The surface this nanobody covers is a patch of strands and loops, rich in acidic side chains, on a biotin/lipoyl-binding protein from Candidatus Poseidoniales.

Target sequence: MTETRKVIVNGTEYIVEVEGEGTSWKATVEGQTFEIEMPDAAPSAKPRRAGGRKKKKSGTVSANIPGKVVTVEVEEGDRVEEGQVILILEAMKMQNEIQAPVSGTVISVHCGEGEAIEANVPLVVIEPDATEEDEQ

Starting nanobody: QVQLQESGGGLVQPGGSLRLSCAASGSSVSLFSMGWYRQAPGKQREQVATIYRDGYIKYADSVKGRFTISRDNAKNTVYLQMNSLKPEDTAVYYCNAYRYVRGRREPLSWGQGTQVTVSS

A model of the two together, with the target as the first chain:
């Protein structure tokens, strides 16, 4: 049985291939294979996670360089999907689309059309959607 | 229907301090973004400090490290602590409640203003 899972480490997504049965498993990450033994894995749909708190991607949106806001496509309360354009910024005389880093709900907007913004300051704050792995 | 009343302005020597207050009535300050603005004679009104609904704070570069904005929801009041005042800080200071609507800042209310004069 081979299964592929996505794991996010320090904001970086990794593709992990998992192969095995029962108490003996192999995991392959970036071409490196690890053998894992779980001495009494329950046949549960939701095994316990060792050490395991997963971090969602941040819903805070900023720009890497200073610029001027051209448009803001969202308002507080809006639903957004990951990759959705949420504002357009003019930086270095070029227009740059800024996309939502996560799906979720816009909880705060800190900028408006025609306003200058600094690098690395919050422009829009999105509350990420909950996942089943985050629920208890 | 939020109403804003500024107070705390006055005459102060360079290097001195003042604390401005913006008392709100008719609605809670926590529902809005709140800002302090100033306008010197012959100049355009400029943003000084903003506290957003989520509590994030932004300052104009000219006042960073000298001015502090704060919000007290229990007193329904926003403050501007101004330290190390300079003659260039002389202006009428206004409090504003607003939110962004369709990508534009829509002011819901302005106060009447309070004069700050920094002079020896």
């Amino acid at each position: 049985m081979t299964e592929t899972r996505k794991v996010i480490v320090n904001g970086t997504e990794y593709i992990v291939e998992v192969e095995g049965e029962g108490t003996s498993w192999k995991a392959t990450v970036e071409g490196q294979t690890f053998e894992i033994e779980m001495p009494d894995a329950a046949p549960s749909a939701k095994p316990r996670r060792a050490g395991g708190r997963k971090k969602k991607k941040s819903g805070t949106v900023s720009a890497n360089i200073p610029g001027k806001v051209v448009t803001v496509e969202v308002e507080e309360g809006d639903r957004v999907e990951e990759g959705q354009v949420i504002l357009i910024l003019e930086a270095m005389k070029m227009q740059n689309e800024i996309q939502a880093p996560v799906s979720g709900t816009v909880i705060s907007v800190h900028c408006g059309e025609g306003e200058a913004i600094e690098a690395n300051v919050p422009l829009v704050v999105i509350e990420p959607d909950a996942t089943e792995e985050d629920e208890q | 229907q939020v109403q804003l009343q500024e107070s705390g302005g006055g005459l102060v020597q360079p290097g001195g301090s003042l604390r401005l207050s913006c008392a709100a009535s008719g609605s809670s300050v926590s529902l809005f973004s709140m800002g302090w603005y100033r306008q010197a004679p012959g100049k355009q009104r400029e943003q000084v400090a903003t506290i957003y609904r989520d509590g994030y704070i932004k300052y104009a570069d000219s006042v960073k490290g000298r001015f502090t904005i704060s919000r007290d929801n229990a007193k329904n009041t926003v403050y501007l602590q101004m330290n190390s005042l300079k003659p260039e800080d002389t202006a009428v200071y206004y409090c504003n409640a607003y939110r962004y609507v369709r990508g534009r800042r829509e002011p819901l209310s302005w106060g009447q203003g309070t004069q700050v004069t920094v002079s020896s």

Every structure and outcome here comes from computed predictions, and nothing is measured. Numbering runs sequentially along each chain, without an antibody scheme, and residues belong to the binder unless marked as the target's.

In CDR2, Tyr52, Asp54 and Tyr56 gather around target His110, while Arg53 pairs with target Glu76. In CDR3, Tyr100 lies along target residues 109–112, and the backbones of Arg102 and Gly103 hydrogen-bond to target Glu75 and Glu113. Each step mutates the best design so far, called the parent.

Problem: Is binding impaired by Y100V with R102G?

Solution: Yes, it is predicted to be impaired. Tyr100 rests against target Val109 through Gly112 and hydrogen-bonds to target Glu115, while the Arg102 backbone bonds to target Glu75. The variant cannot be placed reliably. Valine lacks tyrosine's reach and hydroxyl, and glycine may loosen the loop.

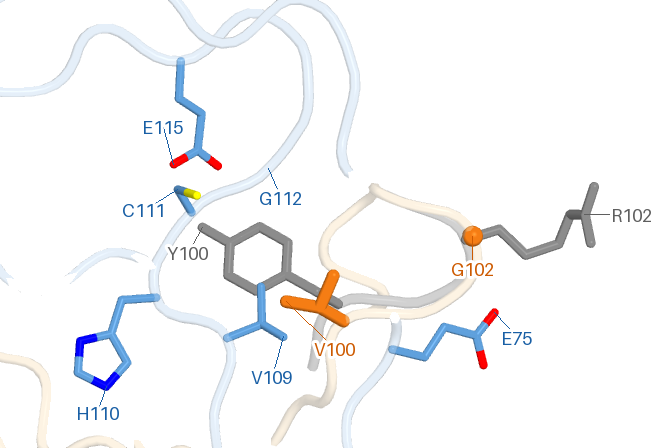
Y100V and R102G beside target Glu75, His110 and Glu115, with old side chains gray, new ones orange and target residues blue. Each close-up shows one of several predicted models, with close polar atoms joined by dashes; only those that persist from model to model count as bonds in the text.

Problem: Do V101L and R105F leave affinity intact?

Solution: No, predicted affinity drops sharply. Val101 only grazes target Glu75, as Arg105 does target Glu115, yet the variant has no dependable binding position. Such light contacts explain little, though losing positive charge near an acidic surface may contribute.

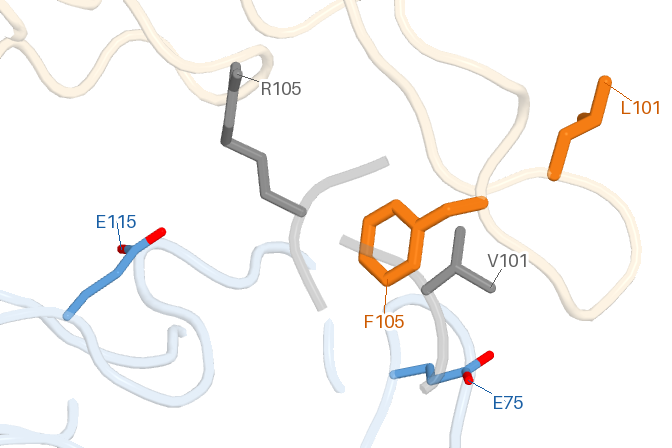
V101L and R105F, laid onto the parent's pose, near target Glu75 and Glu115.

Problem: Do M34I and Y98F make the association less stable?

Solution: No, the modelled association becomes more stable, and both mutations are carried forward. Neither position holds a steady contact with the target, before or after, but Arg105 gains a salt bridge to target Glu115. The effect may be indirect, through the packing that supports the loops.

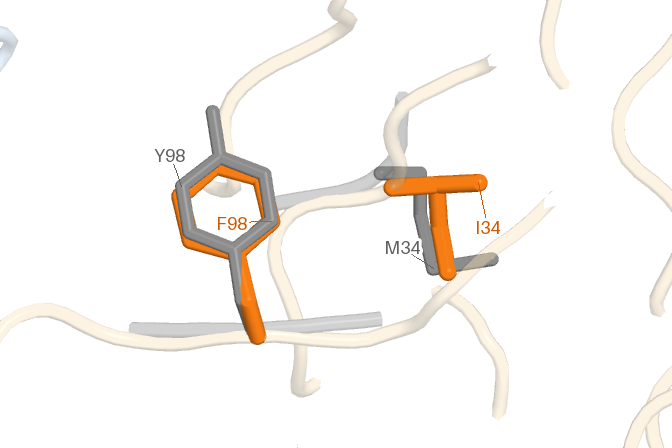
M34I and Y98F, with no target residue near enough to draw.

Problem: Would I regret ordering Y52R with D54G?

Solution: Probably, since predicted binding gets much worse. In the parent, Tyr52 leans on target His110 and hydrogen-bonds to its backbone, while Asp54 bonds to target Ser108 and His110. No trustworthy pose remains, plausibly because a flexible arginine and a glycine cannot rebuild that network.

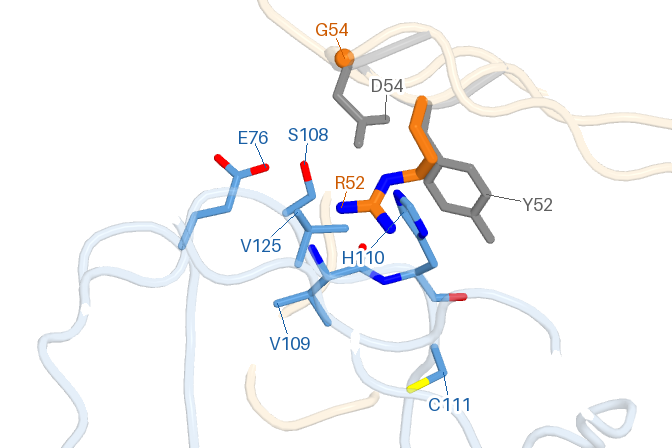
Y52R and D54G, laid onto the parent's pose, near target Ser108 and His110.

Problem: Is binding impaired by Y56T with R105Q?

Solution: Yes, severely, in the prediction. Thr56 still touches target His110 and Pro122, as tyrosine does, but neutral Gln105 loses the salt bridge to target Glu115. The smaller side chain, the lost charge or both may be responsible, and new packing between Asp54 and target Val125 does not compensate.

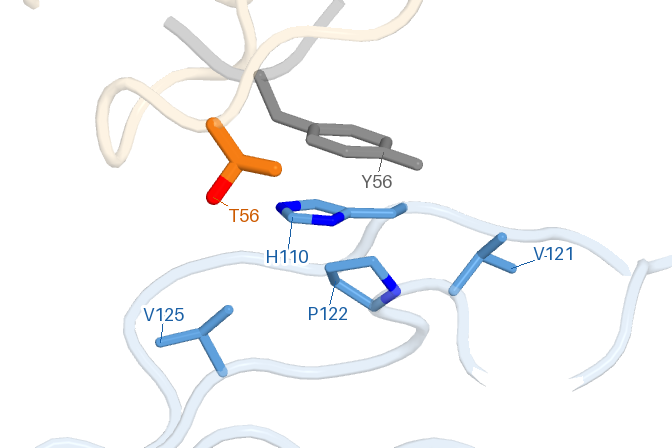
Y56T beside target His110, Pro122 and Val125.

Problem: Does affinity survive R102K with G103H?

Solution: No, computed affinity falls steeply, and the pose becomes uncertain. Both parent residues bind through their backbones, Arg102 to target Glu75 and Gly103 to the backbone of target Glu113. Lysine keeps the charge, so one possibility is that this close approach needs glycine's small size and flexibility.

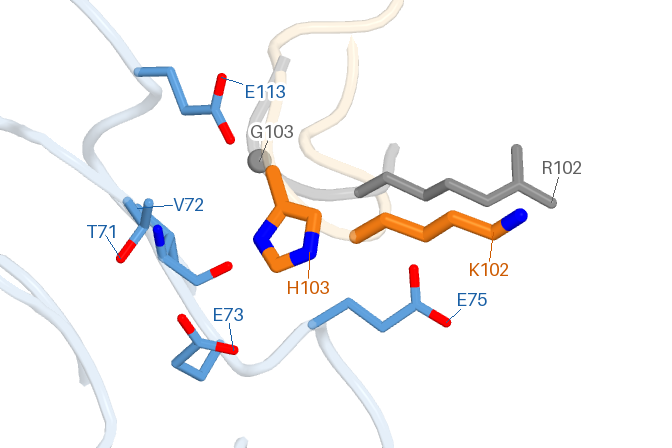
R102K and G103H near target Glu73, Glu75 and Glu113.

Problem: Do D54Y and Y56V destabilize the complex?

Solution: Yes, it is predicted to be far less stable, with no reliable arrangement. A bulky ring replaces the aspartate that bonds to target Ser108 and His110, and a short valine replaces the ring against target His110 and Pro122. This may crowd one spot while underfilling the other.

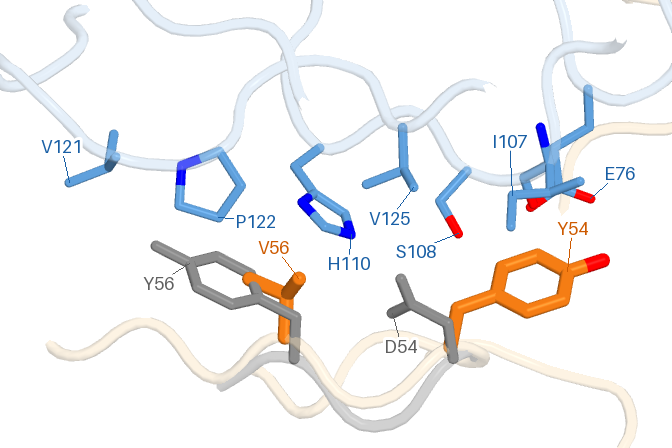
D54Y and Y56V, laid onto the parent's pose, near target Ser108, His110 and Pro122.

Problem: Is Y56L with R105Y an order I would regret?

Solution: Probably, as binding is expected to be much weaker. Leu56 keeps the packing on target His110 and Pro122, but Tyr105 gives up the salt bridge to target Glu115 and finds no lasting contact. Leucine may also be a poor substitute for a flat ring.

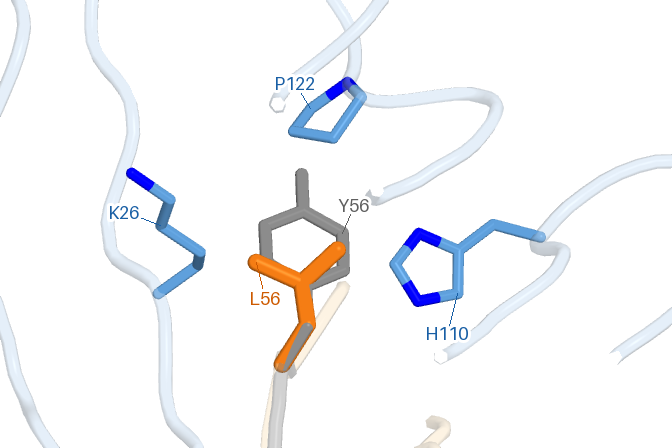
Y56L, with the parent laid onto the new pose, near target Lys26, His110 and Pro122.

Problem: Is binding impaired by V101A with P107D?

Solution: Not at all; predicted binding is enhanced, and this becomes the parent. Ala101 brushes target Glu75 just as valine does, and position 107 has no steady contact either way. Arg105 even loses its salt bridge to target Glu115, so that bridge appears dispensable. The contacts do not explain the gain.

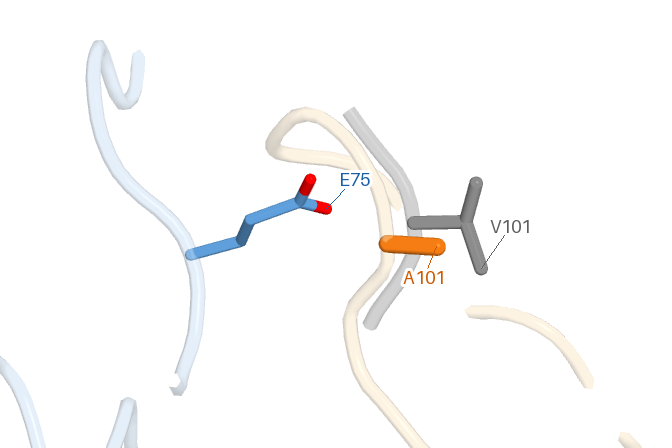
V101A beside target Glu75.

Problem: Do R53Y and Y56Q leave affinity intact?

Solution: No, modelled affinity drops a long way. Tyr53 trades the salt bridge to target Glu76 for a hydrogen bond and packing, and also reaches target Ser108 and the backbone of target Ile107. Gln56 keeps target His110 but loses target Pro122. The added contacts apparently cannot make up for the charge pair, the ring or both.

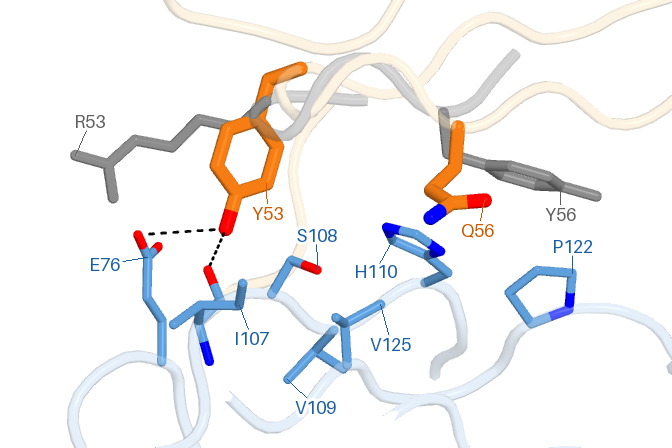
R53Y and Y56Q near target Glu76, Ser108, His110 and Pro122.

Problem: Do Y56N and A101L make the association less stable?

Solution: Yes, far less stable, as computed. Asn56 touches target His110 but no longer target Pro122, and Tyr52 loses its bond to the target His110 backbone. Leu101, like alanine, only skims target Glu75. The visible losses lie in CDR2, suggesting that Tyr56 helps seat that loop.

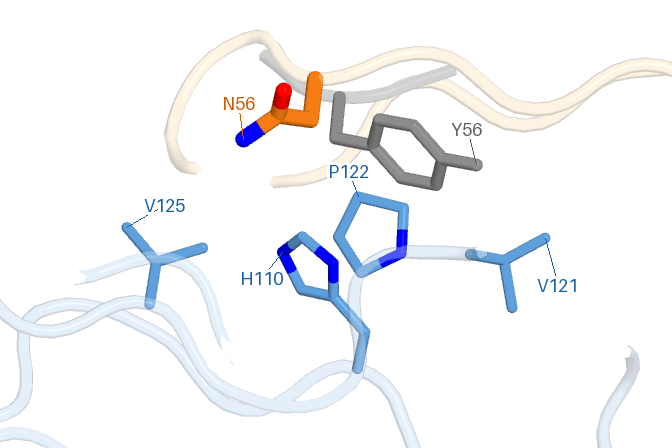
Y56N beside target His110 and Pro122.

Problem: Would I regret ordering D54Y with R104Y?

Solution: Probably, because predicted binding is much poorer and the placement is unreliable. In this parent, Asp54 bonds to target Ser108 and His110, and Arg104 forms a salt bridge with target Glu113. Tyrosine offers neither aspartate's compact carboxylate nor arginine's charge, and either loss could matter.

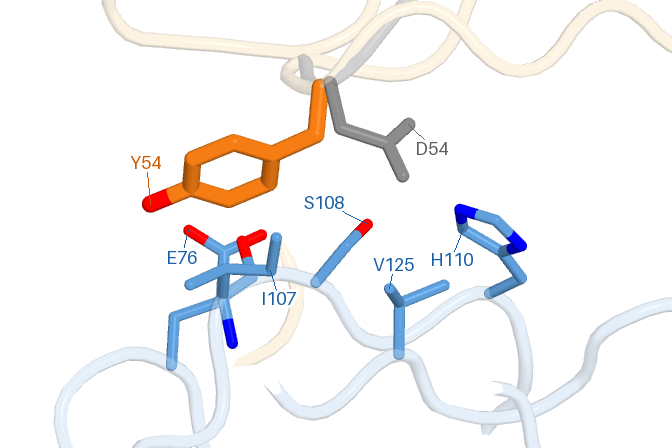
D54Y, laid onto the parent's pose, near target Ser108 and His110.

Problem: Does binding suffer from A101Y with R104G?

Solution: Yes, it is predicted to suffer greatly. Gly104 loses the packing and salt bridge with target Glu113, while Tyr101 merely grazes target Val74 as well as target Glu75. Tyr52 also loses its bond to the target His110 backbone. Arg102 gains contacts with target Glu73 and Glu75, evidently without making up the difference.

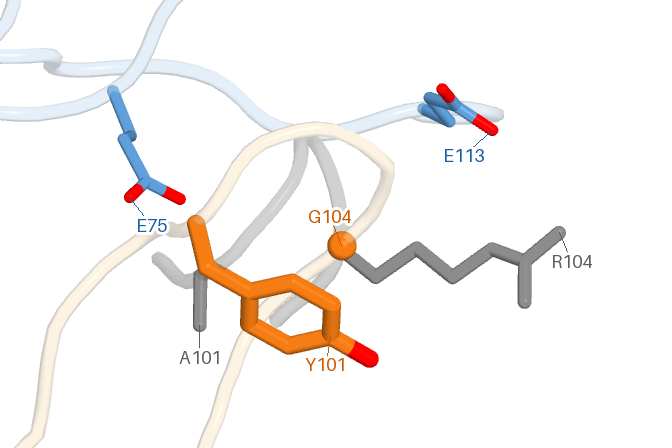
A101Y and R104G near target Glu75 and Glu113.

Problem: Is affinity preserved by Y52R with R102E?

Solution: No, expected affinity falls sharply, with no convincing pose. Position 52 loses the ring that sits on target His110. Position 102, whose backbone bonds to target Glu75 in the parent, turns negative beside that acid and may be repelled.

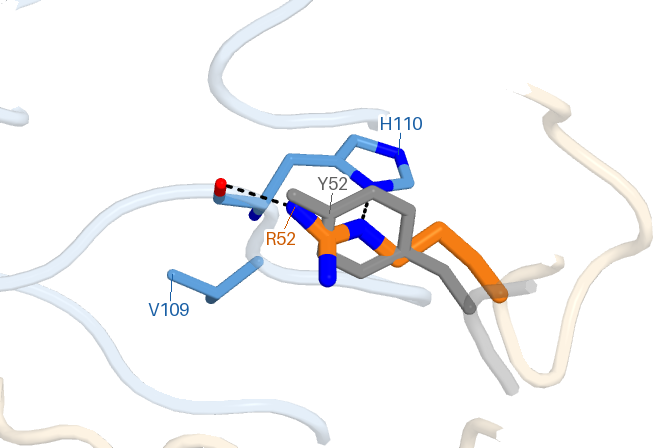
Y52R beside target Val109 and His110.

Problem: Do Y52R and Y100N loosen the association?

Solution: Yes, the modelled complex is much less stable and its geometry uncertain. Both tyrosines press on target His110 in the parent, and Tyr100 also bonds to target Glu115. Replacing both probably strips away much of the close fit around that target loop.

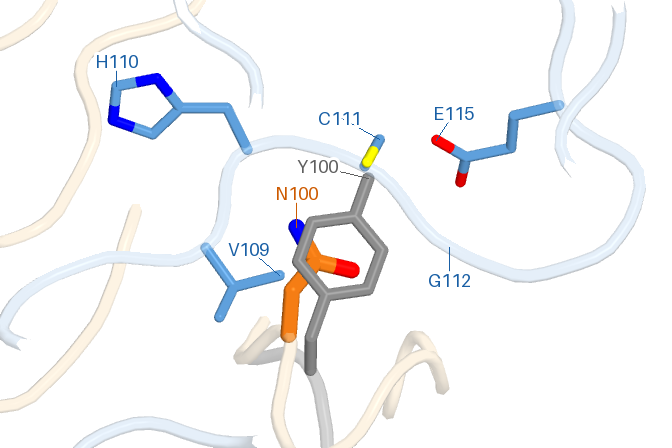
Y100N, laid onto the parent's pose, beside target Val109 through Gly112 and Glu115.

Problem: Would I regret ordering I57P with A101V?

Solution: No, predicted binding improves, and this becomes the parent. Position 57 still makes no steady contact, and the restored Val101 only brushes target Glu75. Elsewhere, Arg53 gains packing on target Glu76, the Asp54 backbone bonds to target Ser108, and Asp61 no longer sits close to the like-charged target Glu118. Arg102 exchanges its backbone bond to target Glu75 for a bond to the backbone of target Glu73, while Arg104 loses its bridge to target Glu113. Proline may settle CDR2, though its effect is not isolated.

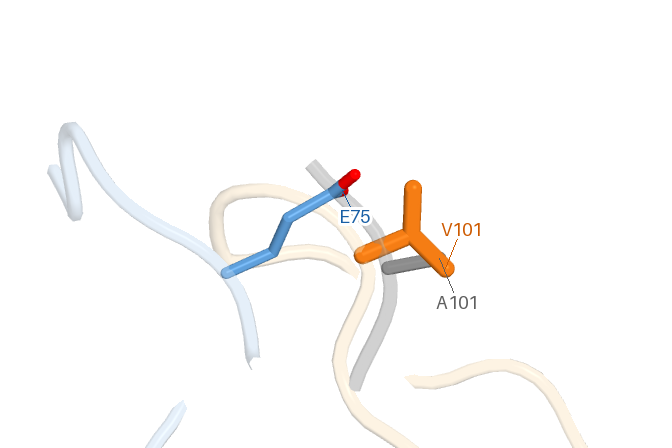
A101V beside target Glu75.

Problem: Is binding impaired by Y56H with Y100Q?

Solution: Yes, heavily, according to the prediction, which yields no firm pose. Histidine is smaller and more polar than the tyrosine against target His110 and Pro122. Glutamine can hydrogen-bond, but probably cannot cover target Val109 through Gly112 as Tyr100 does.

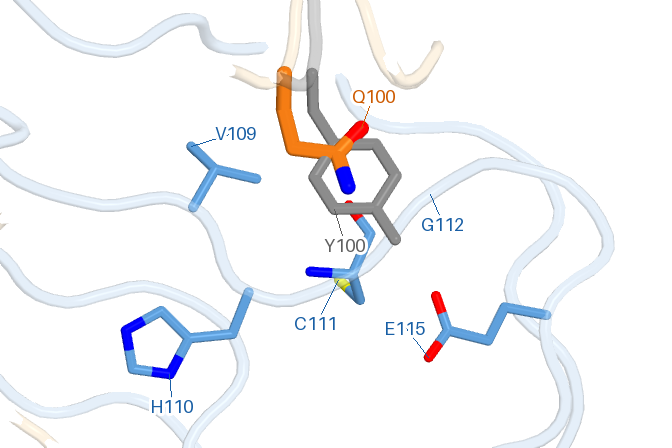
Y100Q beside target Val109 through Gly112 and Glu115.

Problem: Do Y52G and G103D leave affinity intact?

Solution: No, computed affinity is far lower, and the binder has no clear placement. Gly52 removes the side chain that packs and bonds at target His110. Asp103 adds bulk and negative charge where glycine meets the backbone of target Glu113, probably an awkward fit.

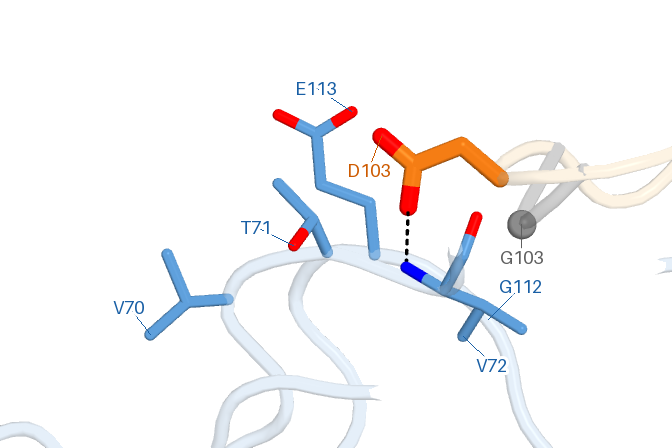
G103D near target Val72, Gly112 and Glu113.

The best design overall comes from the I57P and A101V step. It differs from the start by M34I, I57P, Y98F and P107D, and is predicted to bind far better, with a confidently modelled interface.

Final sequence: QVQLQESGGGLVQPGGSLRLSCAASGSSVSLFSIGWYRQAPGKQREQVATIYRDGYPKYADSVKGRFTISRDNAKNTVYLQMNSLKPEDTAVYYCNAFRYVRGRREDLSWGQGTQVTVSS

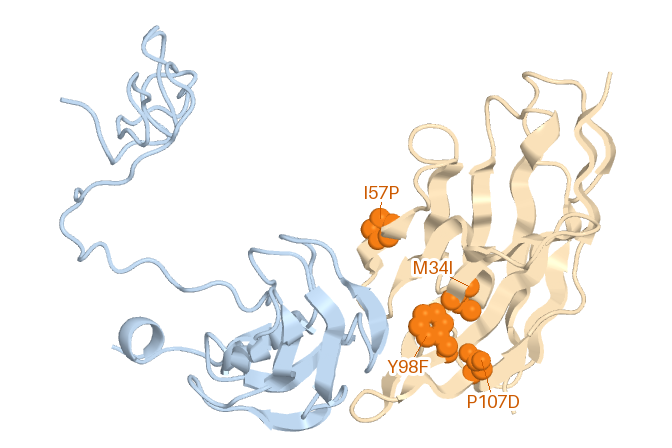
The final complex, with the target pale blue, the binder pale orange and side chains that differ from the start as orange spheres.

What, then, does this target want? Since mutations come in pairs, single-position preferences remain inferences. The predictions favor tyrosines at 52, 56 and 100 around target His110, with Tyr56 extending to target Pro122 and Tyr100 bonding to target Glu115. They favor a compact hydrogen-bonding aspartate at 54 for target Ser108 and His110, and glycine at 103 for backbone pairing with target Glu113. Arginines suit the acidic rim: in the final design, Arg53 pairs with target Glu76 and Arg102 with target Asp78.

The predictions disfavor variants that replace those tyrosines, enlarge positions 54 or 103, or remove loop arginines, even though the particular salt bridges of Arg104 and Arg105 can be lost in an improved design. They favor keeping the main contact residues and varying positions that touch the target lightly or not at all.